Interviewer: How does a binder grip a site where polar and greasy side chains lie side by side along exposed strands and a helix? That is the problem posed by this MazF-family toxin from Secundilactobacillus malefermentans.

The target: MNEIVTVFIEYTEINGGKKRPALVYQRNEESLILLRITSHFENKSAKIKKQYYHIDKWEQANLAKESWIDVGSTETFPAHGLNLKVIGQLSLLDKVGLSKFIENFYHQ

The starting nanobody: QVQLQESGGGLVQAGGSLRLSCAASGSIDNRVVWTWYRQAPGKQREWVATMQEDGSVQYASSVEGRFTLSRDNAKNTVYLQMNSLKPEDTAVYYCNLLFRLEEYWGQGTQVTVSS

Predicted structure:
């Protein structure tokens, strides 16, 4: 599986639990690196908001609501340790925007 | 730059225990994800255990109940306590650190479990 990242998924862990949306940021044969997605922006502190990337084309990506990607909250799961479904794809505009946002956030 | 140093591997008899350590050097903080992988001769590398940023841990079913992953944030170190070792646990164990969306790998440490 050599597909490169930036797809939106809905997943649960193999053990069950709550369905969650996430962006697959990177994968290798062993693991997926996920970034959390949230639609709850307004009530966050100003500091936390600085790590939230606003998805411009969220409707095109099949997200139900205006959403943000949390670039400061990562998780790693084994590639075969999730029950997942691809729900959409990050637009080209947002691929560029996210990349620039990550660079600015971590290399200020 | 971040560098990882693994230690604690060796030869042990079946039923025994080993504790692996992985220490990160360089400037990091506690917003990291730690993962152990292992690779036996002639097999693909497999995931063993991950400690997420919030401290929660997931284990492969083959090691759950026998292995325990813990961390010491003051030392930027994770430990893999391996109990009730079996010959099928024989592998090179690799430490992986995800920090600021970049992965870092150790060189691996050999664990050999004799019957």
């Amino acid at each position: 599986m050599n597909e490169i990242v930036t797809v939106f998924i809905e997943y649960t862990e193999i053990n069950g639990g709550k369905k969650r949306p996430a962006l697959v940021y990177q994968r290798n044969e062993e693991s997926l690196i996920l970034l959390r997605i949230t639609s709850h922006f307004e009530n966050k502190s100003a500091k936390i908001k600085k790590q939230y990337y606003h998805i411009d084309k969220w409707e095109q990506a099949n997200l139900a609501k205006e959403s943000w990607i949390d670039v400061g909250s990562t998780e790693t799961f084994p590639a075969h340790g999730l029950n997942l479904k691809v729900i959409g794809q990050l637009s080209l505009l947002d691929k560029v925007g996210l990349s620039k946002f990550i660079e600015n956030f971590y290399h200020q | 730059q971040v560098q990882l140093q693994e230690s604690g591997g060796g030869l042990v008899q079946a039923g025994g225990s080993l504790r692996l350590s992985c220490a990160a050097s360089g400037s990091i903080d506690n917003r990291v994800v730690w993962t152990w992988y292992r690779q036996a001769p002639g097999k693909q590398r497999e995931w063993v255990a991950t400690m997420q940023e919030d401290g929660s841990v997931q284990y492969a079913s083959s090691v759950e109940g026998r292995f325990t992953l813990s961390r010491d944030n003051a030392k930027n170190t994770v430990y893999l306590q391996m109990n009730s070792l079996k010959p099928e646990d024989t592998a090179v164990y690799y430490c992986n650190l995800l920090f600021r969306l970049e992965e870092y790998w150790g060189q691996g440490t050999q664990v050999t479990v004799s019957s």

Designer: Nothing here is measured: every structure and outcome comes from a prediction model. Numbering runs sequentially along each chain, not by an antibody scheme. Initially, the nanobody's CDR2 meets the target's Thr74–Thr76 strand, CDR3 covers a patch including target Tyr106, and framework Arg45 pairs with target Glu30.

Interviewer: The first trial changes the binder's CDR3 with Leu98→Ile/Glu103→His. What happens?

Designer: Predicted stability is about unchanged, so the starting design stays. Both positions still rest against target Ile33. Ile98 also reaches target Thr76, while two hydrogen bonds disappear elsewhere.

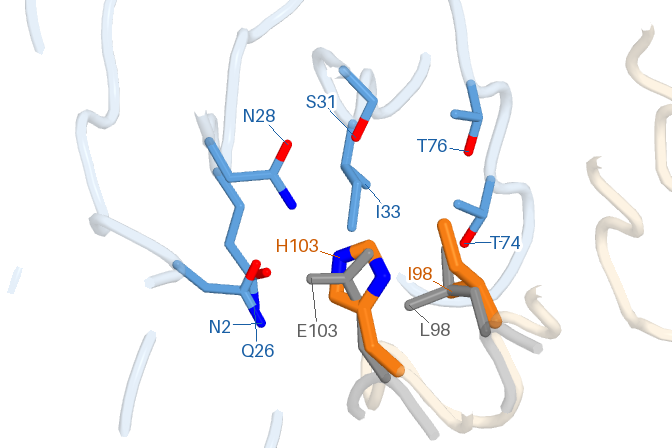
Leu98→Ile/Glu103→His near target Ile33 and Thr76, with old side chains gray, new ones orange and target residues blue. Only one of the repeated predictions is pictured each time, with dashes for its possible hydrogen bonds; the text goes by what most predictions agree on, which may be fewer bonds.

Interviewer: And Leu98→Pro/Leu101→Ile?

Designer: Binding becomes far less likely, by the model, which cannot place the nanobody reliably. Leu98 had covered target Ile33, and Leu101 target Tyr25, Thr74, Ile102 and Tyr106. Proline may distort the backbone, or isoleucine may fit poorly.

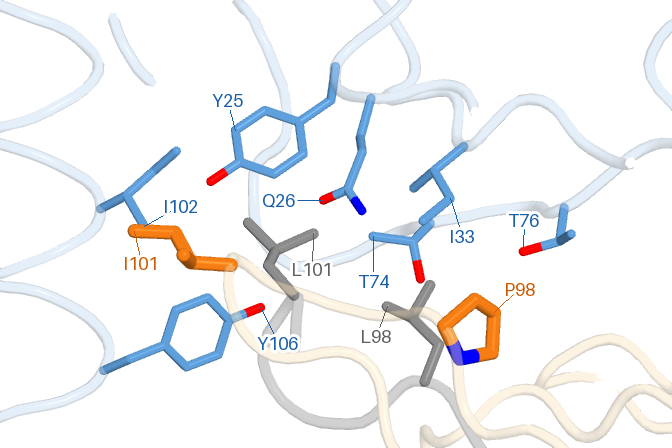
Leu98→Pro/Leu101→Ile laid onto the earlier pose, near target Tyr25, Ile33 and Tyr106.

Interviewer: What about Thr50→Ile/Arg100→Met, in CDR2 and CDR3?

Designer: It is predicted to destabilize the complex, leaving the pose uncertain. Thr50 had touched target Thr76. Arg100 had leaned on target Tyr106 and hydrogen-bonded to its backbone, a bond methionine's side chain cannot donate.

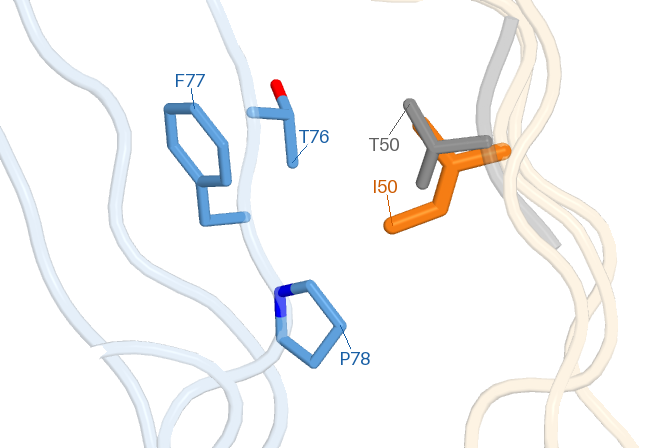
Thr50→Ile beside target Thr76, Phe77 and Pro78.

Interviewer: Val33→Ile, in CDR1?

Designer: This is more likely to bind, by the model, and becomes the current lead. Valine only grazed target Thr74 and Thr76, whereas isoleucine lies against both and Glu75. The extra carbon probably fills a gap, though binder Glu53 loses its hydrogen bond to Thr74.

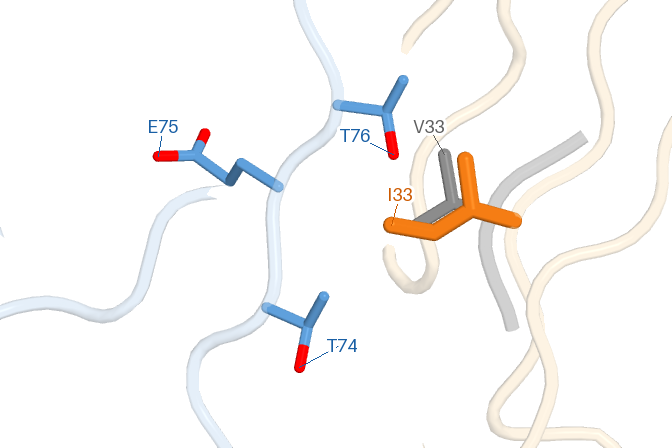
Val33→Ile facing target Thr74, Glu75 and Thr76.

Interviewer: How does Glu53→Gln, in CDR2, fare?

Designer: It is predicted to stabilize the complex and is carried forward. Glutamate was only brushing target Gly72 and Thr74, while glutamine hydrogen-bonds to Thr74. A neutral amide may be easier to accommodate there than a charge.

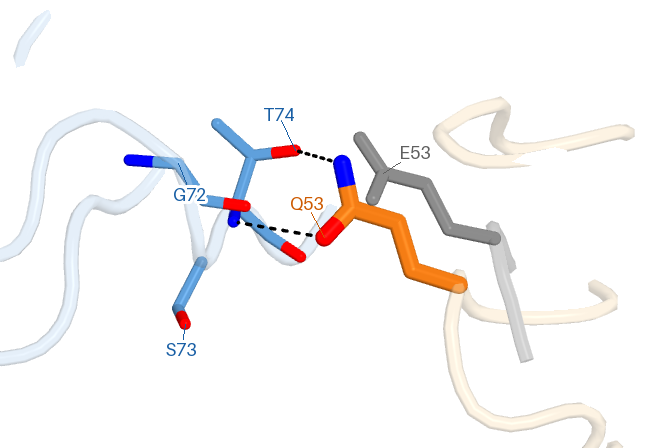
Glu53→Gln near target Gly72, Ser73 and Thr74.

Interviewer: Arg31→Leu in CDR1, with Gln58→Arg in CDR2?

Designer: The model makes binding less likely, and the pose differs. Position 31 loses its hydrogen bond to target Gln51. Position 58 leaves target Glu13 and Phe77 for the backbone of target Glu59. Either change could be responsible.

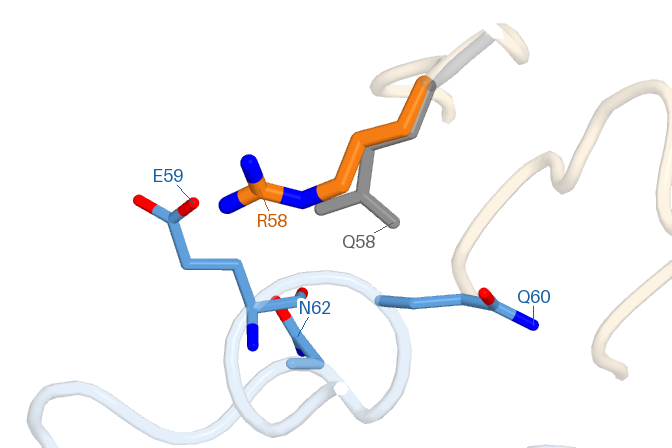
Gln58→Arg near target Glu59, Gln60 and Asn62, with the old binder laid onto the new pose.

Interviewer: And Asp29→Ser/Gln58→Arg?

Designer: The predicted chance of binding hardly moves, so neither is kept. Position 29, in CDR1, has no lasting target contact either way. Arg58 turns the hydrogen bond with target Glu13 into a salt bridge and still touches Phe77, while binder Arg31 loses target Gln51.

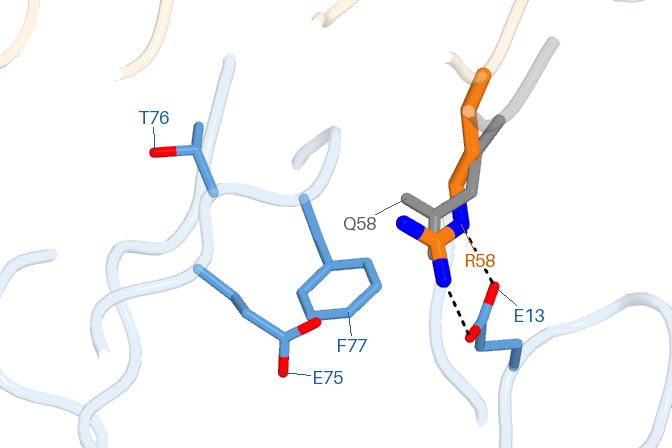
Gln58→Arg near target Glu13, Glu75 and Phe77.

Interviewer: What does Tyr59→Arg/Glu103→Gln do?

Designer: The complex is predicted to be more stable, and both join the current lead. Position 103 trades a hydrogen bond with target Asn28 for one with Asn2, and presses on target Ile33. Position 59, in CDR2, makes no steady contact before or after, but its contribution cannot be separated out.

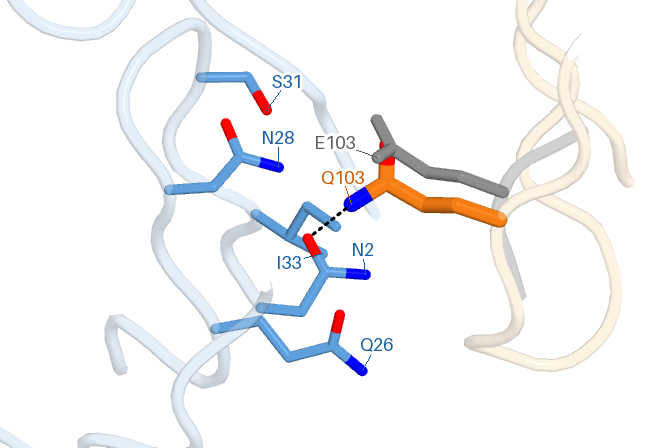
Glu103→Gln among target Asn2, Asn28 and Ile33.

Interviewer: Then Arg31→Gln/Gln103→His?

Designer: Binding is more likely, by the model, so both are kept. His103 hydrogen-bonds to target Gln26 instead of Asn2 and stays against target Ile33. Gln31 gives up arginine's bonds to target Gln51 and Gly72, so those seem dispensable. Binder Gln53 now touches target Thr74 without a hydrogen bond.

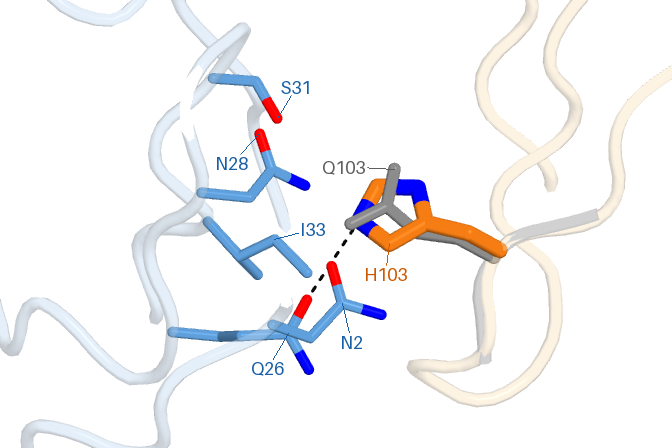
Gln103→His among target Asn2, Gln26 and Ile33.

Interviewer: Ile33→Asp/Arg100→Tyr?

Designer: A large destabilization is predicted. Asp33 gains hydrogen bonds to target Thr74 and Thr76, but puts a negative charge near Glu75, and stripping water from that charge may be costly. Tyr100 still touches target Tyr106 but loses the backbone bond. Both are plausible causes.

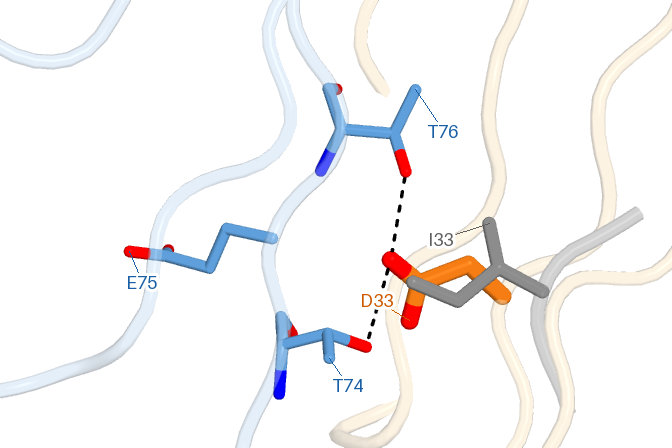
Ile33→Asp against target Thr74, Glu75 and Thr76.

Interviewer: What about Gln52→Asn, in CDR2?

Designer: That is much less likely to bind, by the model. Asparagine keeps the hydrogen bond to the backbone of target Thr76 but, being one carbon shorter, no longer lies against Glu75. Binder Gln53 also loses target Thr74. Length apparently matters as well as the amide.

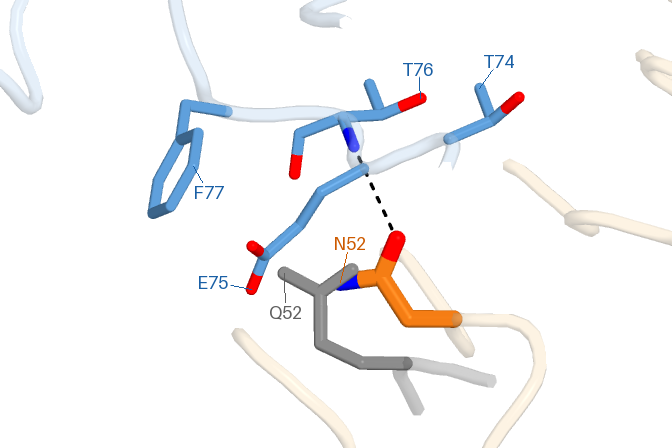
Gln52→Asn along target Thr74 to Phe77.

Interviewer: Thr35→Gln, in CDR1?

Designer: It leaves predicted stability much as it was and is not kept. Glutamine settles against target Thr76, which threonine only skimmed, but binder His103 loses target Gln26 and Ile33. The effects may cancel.

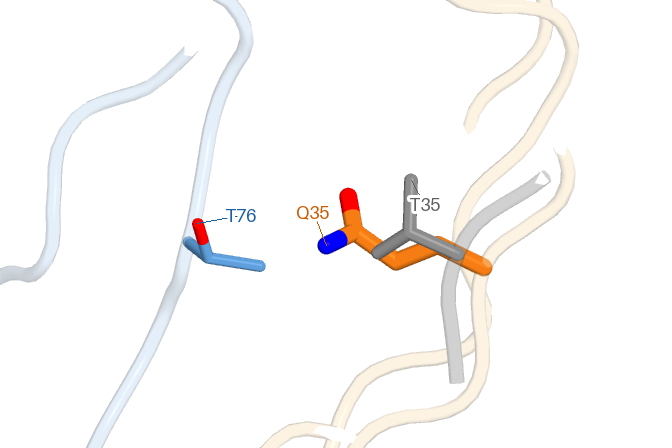
Thr35→Gln beside target Thr76.

Interviewer: And Arg100→Leu?

Designer: This is predicted to destabilize the complex greatly, with no dependable pose. Leucine cannot replace arginine's hydrogen bond to the backbone of target Tyr106. As the only change, it suggests that a greasy side chain is not enough here.

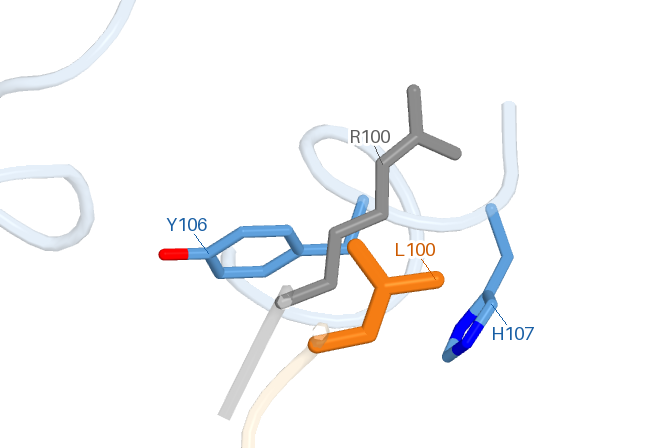
Arg100→Leu near target Tyr106 and His107.

Interviewer: Gln53→Leu/Gln58→Asn?

Designer: By the model, the chance of binding falls steeply, and the placement becomes unclear. Gln53 had rested on target Thr74, while Gln58 only skirted target Glu13, Thr76 and Phe77. Losing the amide at 53 might matter, but this trial does not isolate it.

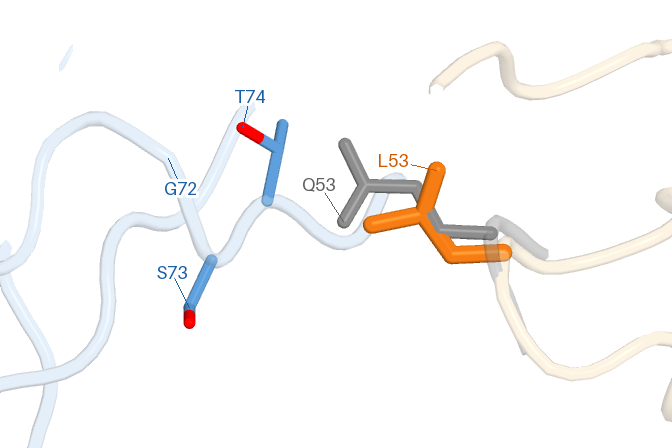
Gln53→Leu laid onto the earlier pose, near target Gly72, Ser73 and Thr74.

Interviewer: How about Thr50→Asp/Arg100→Trp?

Designer: The predicted complex is far less stable, and no convincing pose emerges. Aspartate adds a charge where threonine lightly touched target Thr76, and bulky tryptophan replaces the arginine holding target Tyr106. The result fits a need for arginine, though Asp50 may contribute.

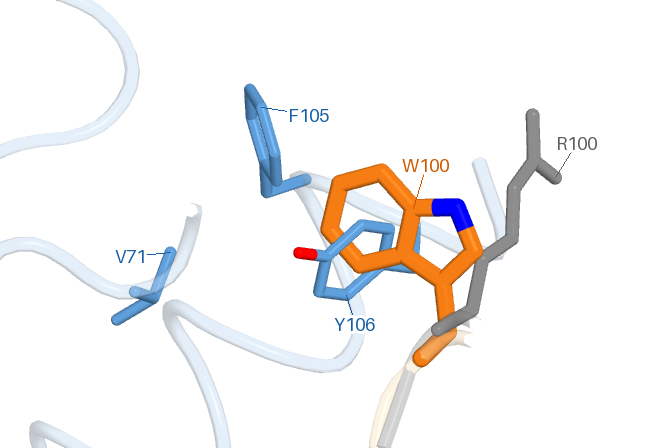
Arg100→Trp laid onto the earlier pose, near target Val71, Phe105 and Tyr106.

Interviewer: Gln58→Tyr?

Designer: Binding is about equally likely, by the model, so the current lead stands. The ring lies against target Ile14 and Phe77, where glutamine made only glancing contacts. Extra packing at this edge seems to add little.

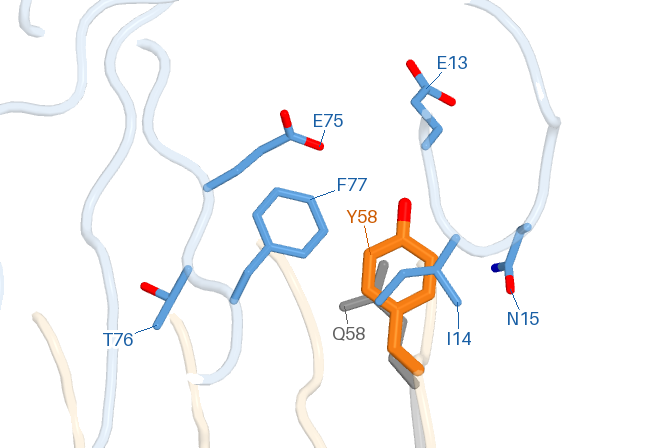
Gln58→Tyr near target Glu13, Ile14 and Phe77.

Interviewer: What comes of His103→Leu?

Designer: Strong destabilization is predicted. Leucine touches target Asn2 and Ile33 but loses histidine's hydrogen bond to Gln26, which the backbone of binder Leu101 takes up instead. Position 103 probably needs a polar group among these target amides.

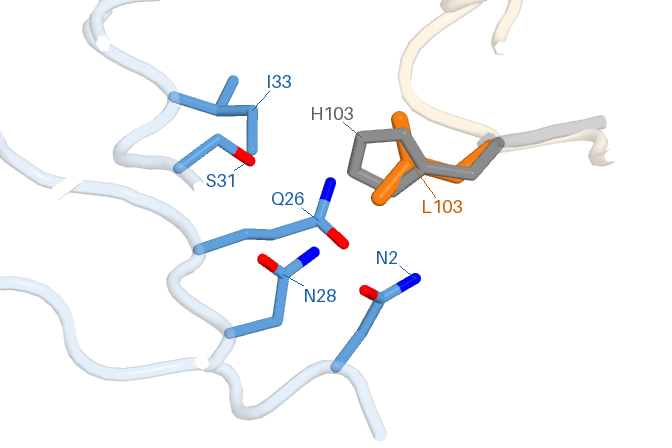
His103→Leu among target Asn2, Gln26 and Ile33.

Interviewer: And Gln58→Arg by itself?

Designer: It is less likely to bind, by the model. Arginine replaces glutamine's faint contacts with salt bridges to target Glu13 and Glu75, plus packing on Phe77. Those contacts do not explain the decline.

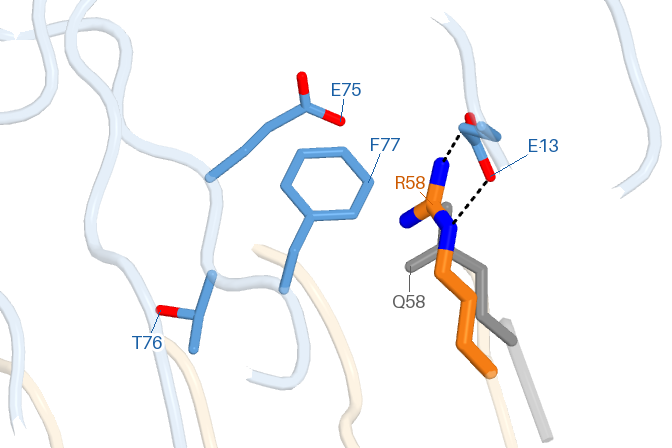
Gln58→Arg near target Glu13, Glu75 and Phe77.

Interviewer: Gln58→Arg/His103→Glu?

Designer: The pair is predicted to destabilize the complex heavily, and the pose shifts. Position 103 leaves target Gln26 and Ile33 for a salt bridge with Lys95, Arg58 bonds to target Asn62, and binder Arg45 loses its salt bridge to target Glu30. The drop exceeds that of Arg58 alone, which implicates glutamate in this setting.

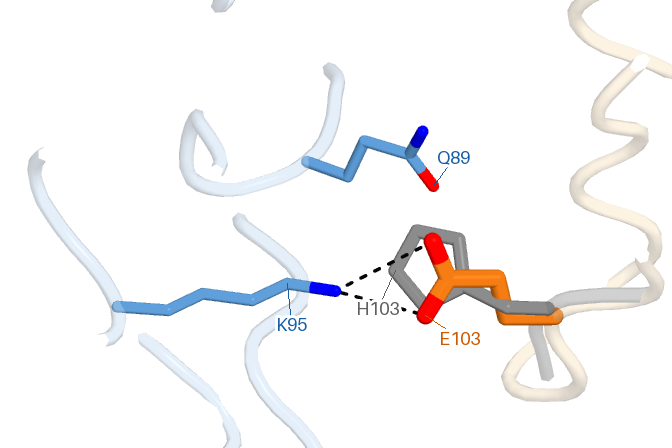
His103→Glu near target Gln89 and Lys95, with the old binder laid onto the new pose.

Interviewer: Which design comes out best overall?

Designer: The one carrying Arg31→Gln/Val33→Ile/Glu53→Gln/Tyr59→Arg/Glu103→His. By the model, it is far more likely to bind than the starting nanobody, and its interface is predicted with confidence.

Its sequence: QVQLQESGGGLVQAGGSLRLSCAASGSIDNQVIWTWYRQAPGKQREWVATMQQDGSVQRASSVEGRFTLSRDNAKNTVYLQMNSLKPEDTAVYYCNLLFRLEHYWGQGTQVTVSS

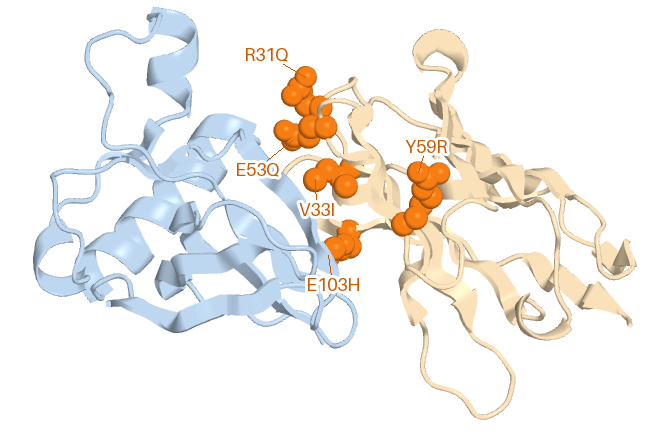
The whole final complex, target pale blue and binder pale orange, with side chains that differ from the start as orange spheres.

Interviewer: So what does this target want from a binder?

Designer: Along the target's Thr74–Thr76 strand, the predictions favor close-fitting, uncharged binder residues: isoleucine at 33, glutamine at 53, and glutamine at 52, long enough to lie on Glu75 while bonding to the Thr76 backbone.

In CDR3, they favor Arg100 holding target Tyr106, and a polar residue such as histidine at 103, between target Gln26 and Ile33. The best design also retains Leu98 on target Ile33 and Leu101 on target Tyr25, Ile102 and Tyr106, though neither is changed alone. Its framework adds Tyr37 and Arg45 on target Glu30, and Trp47 on target Pro78.

The predictions argue against shortening binder position 52, putting hydrophobic residues at 100 or leucine at 103, and probably against negative charge facing the strand. Extra contacts from 58 bring no predicted gain, even when they are salt bridges.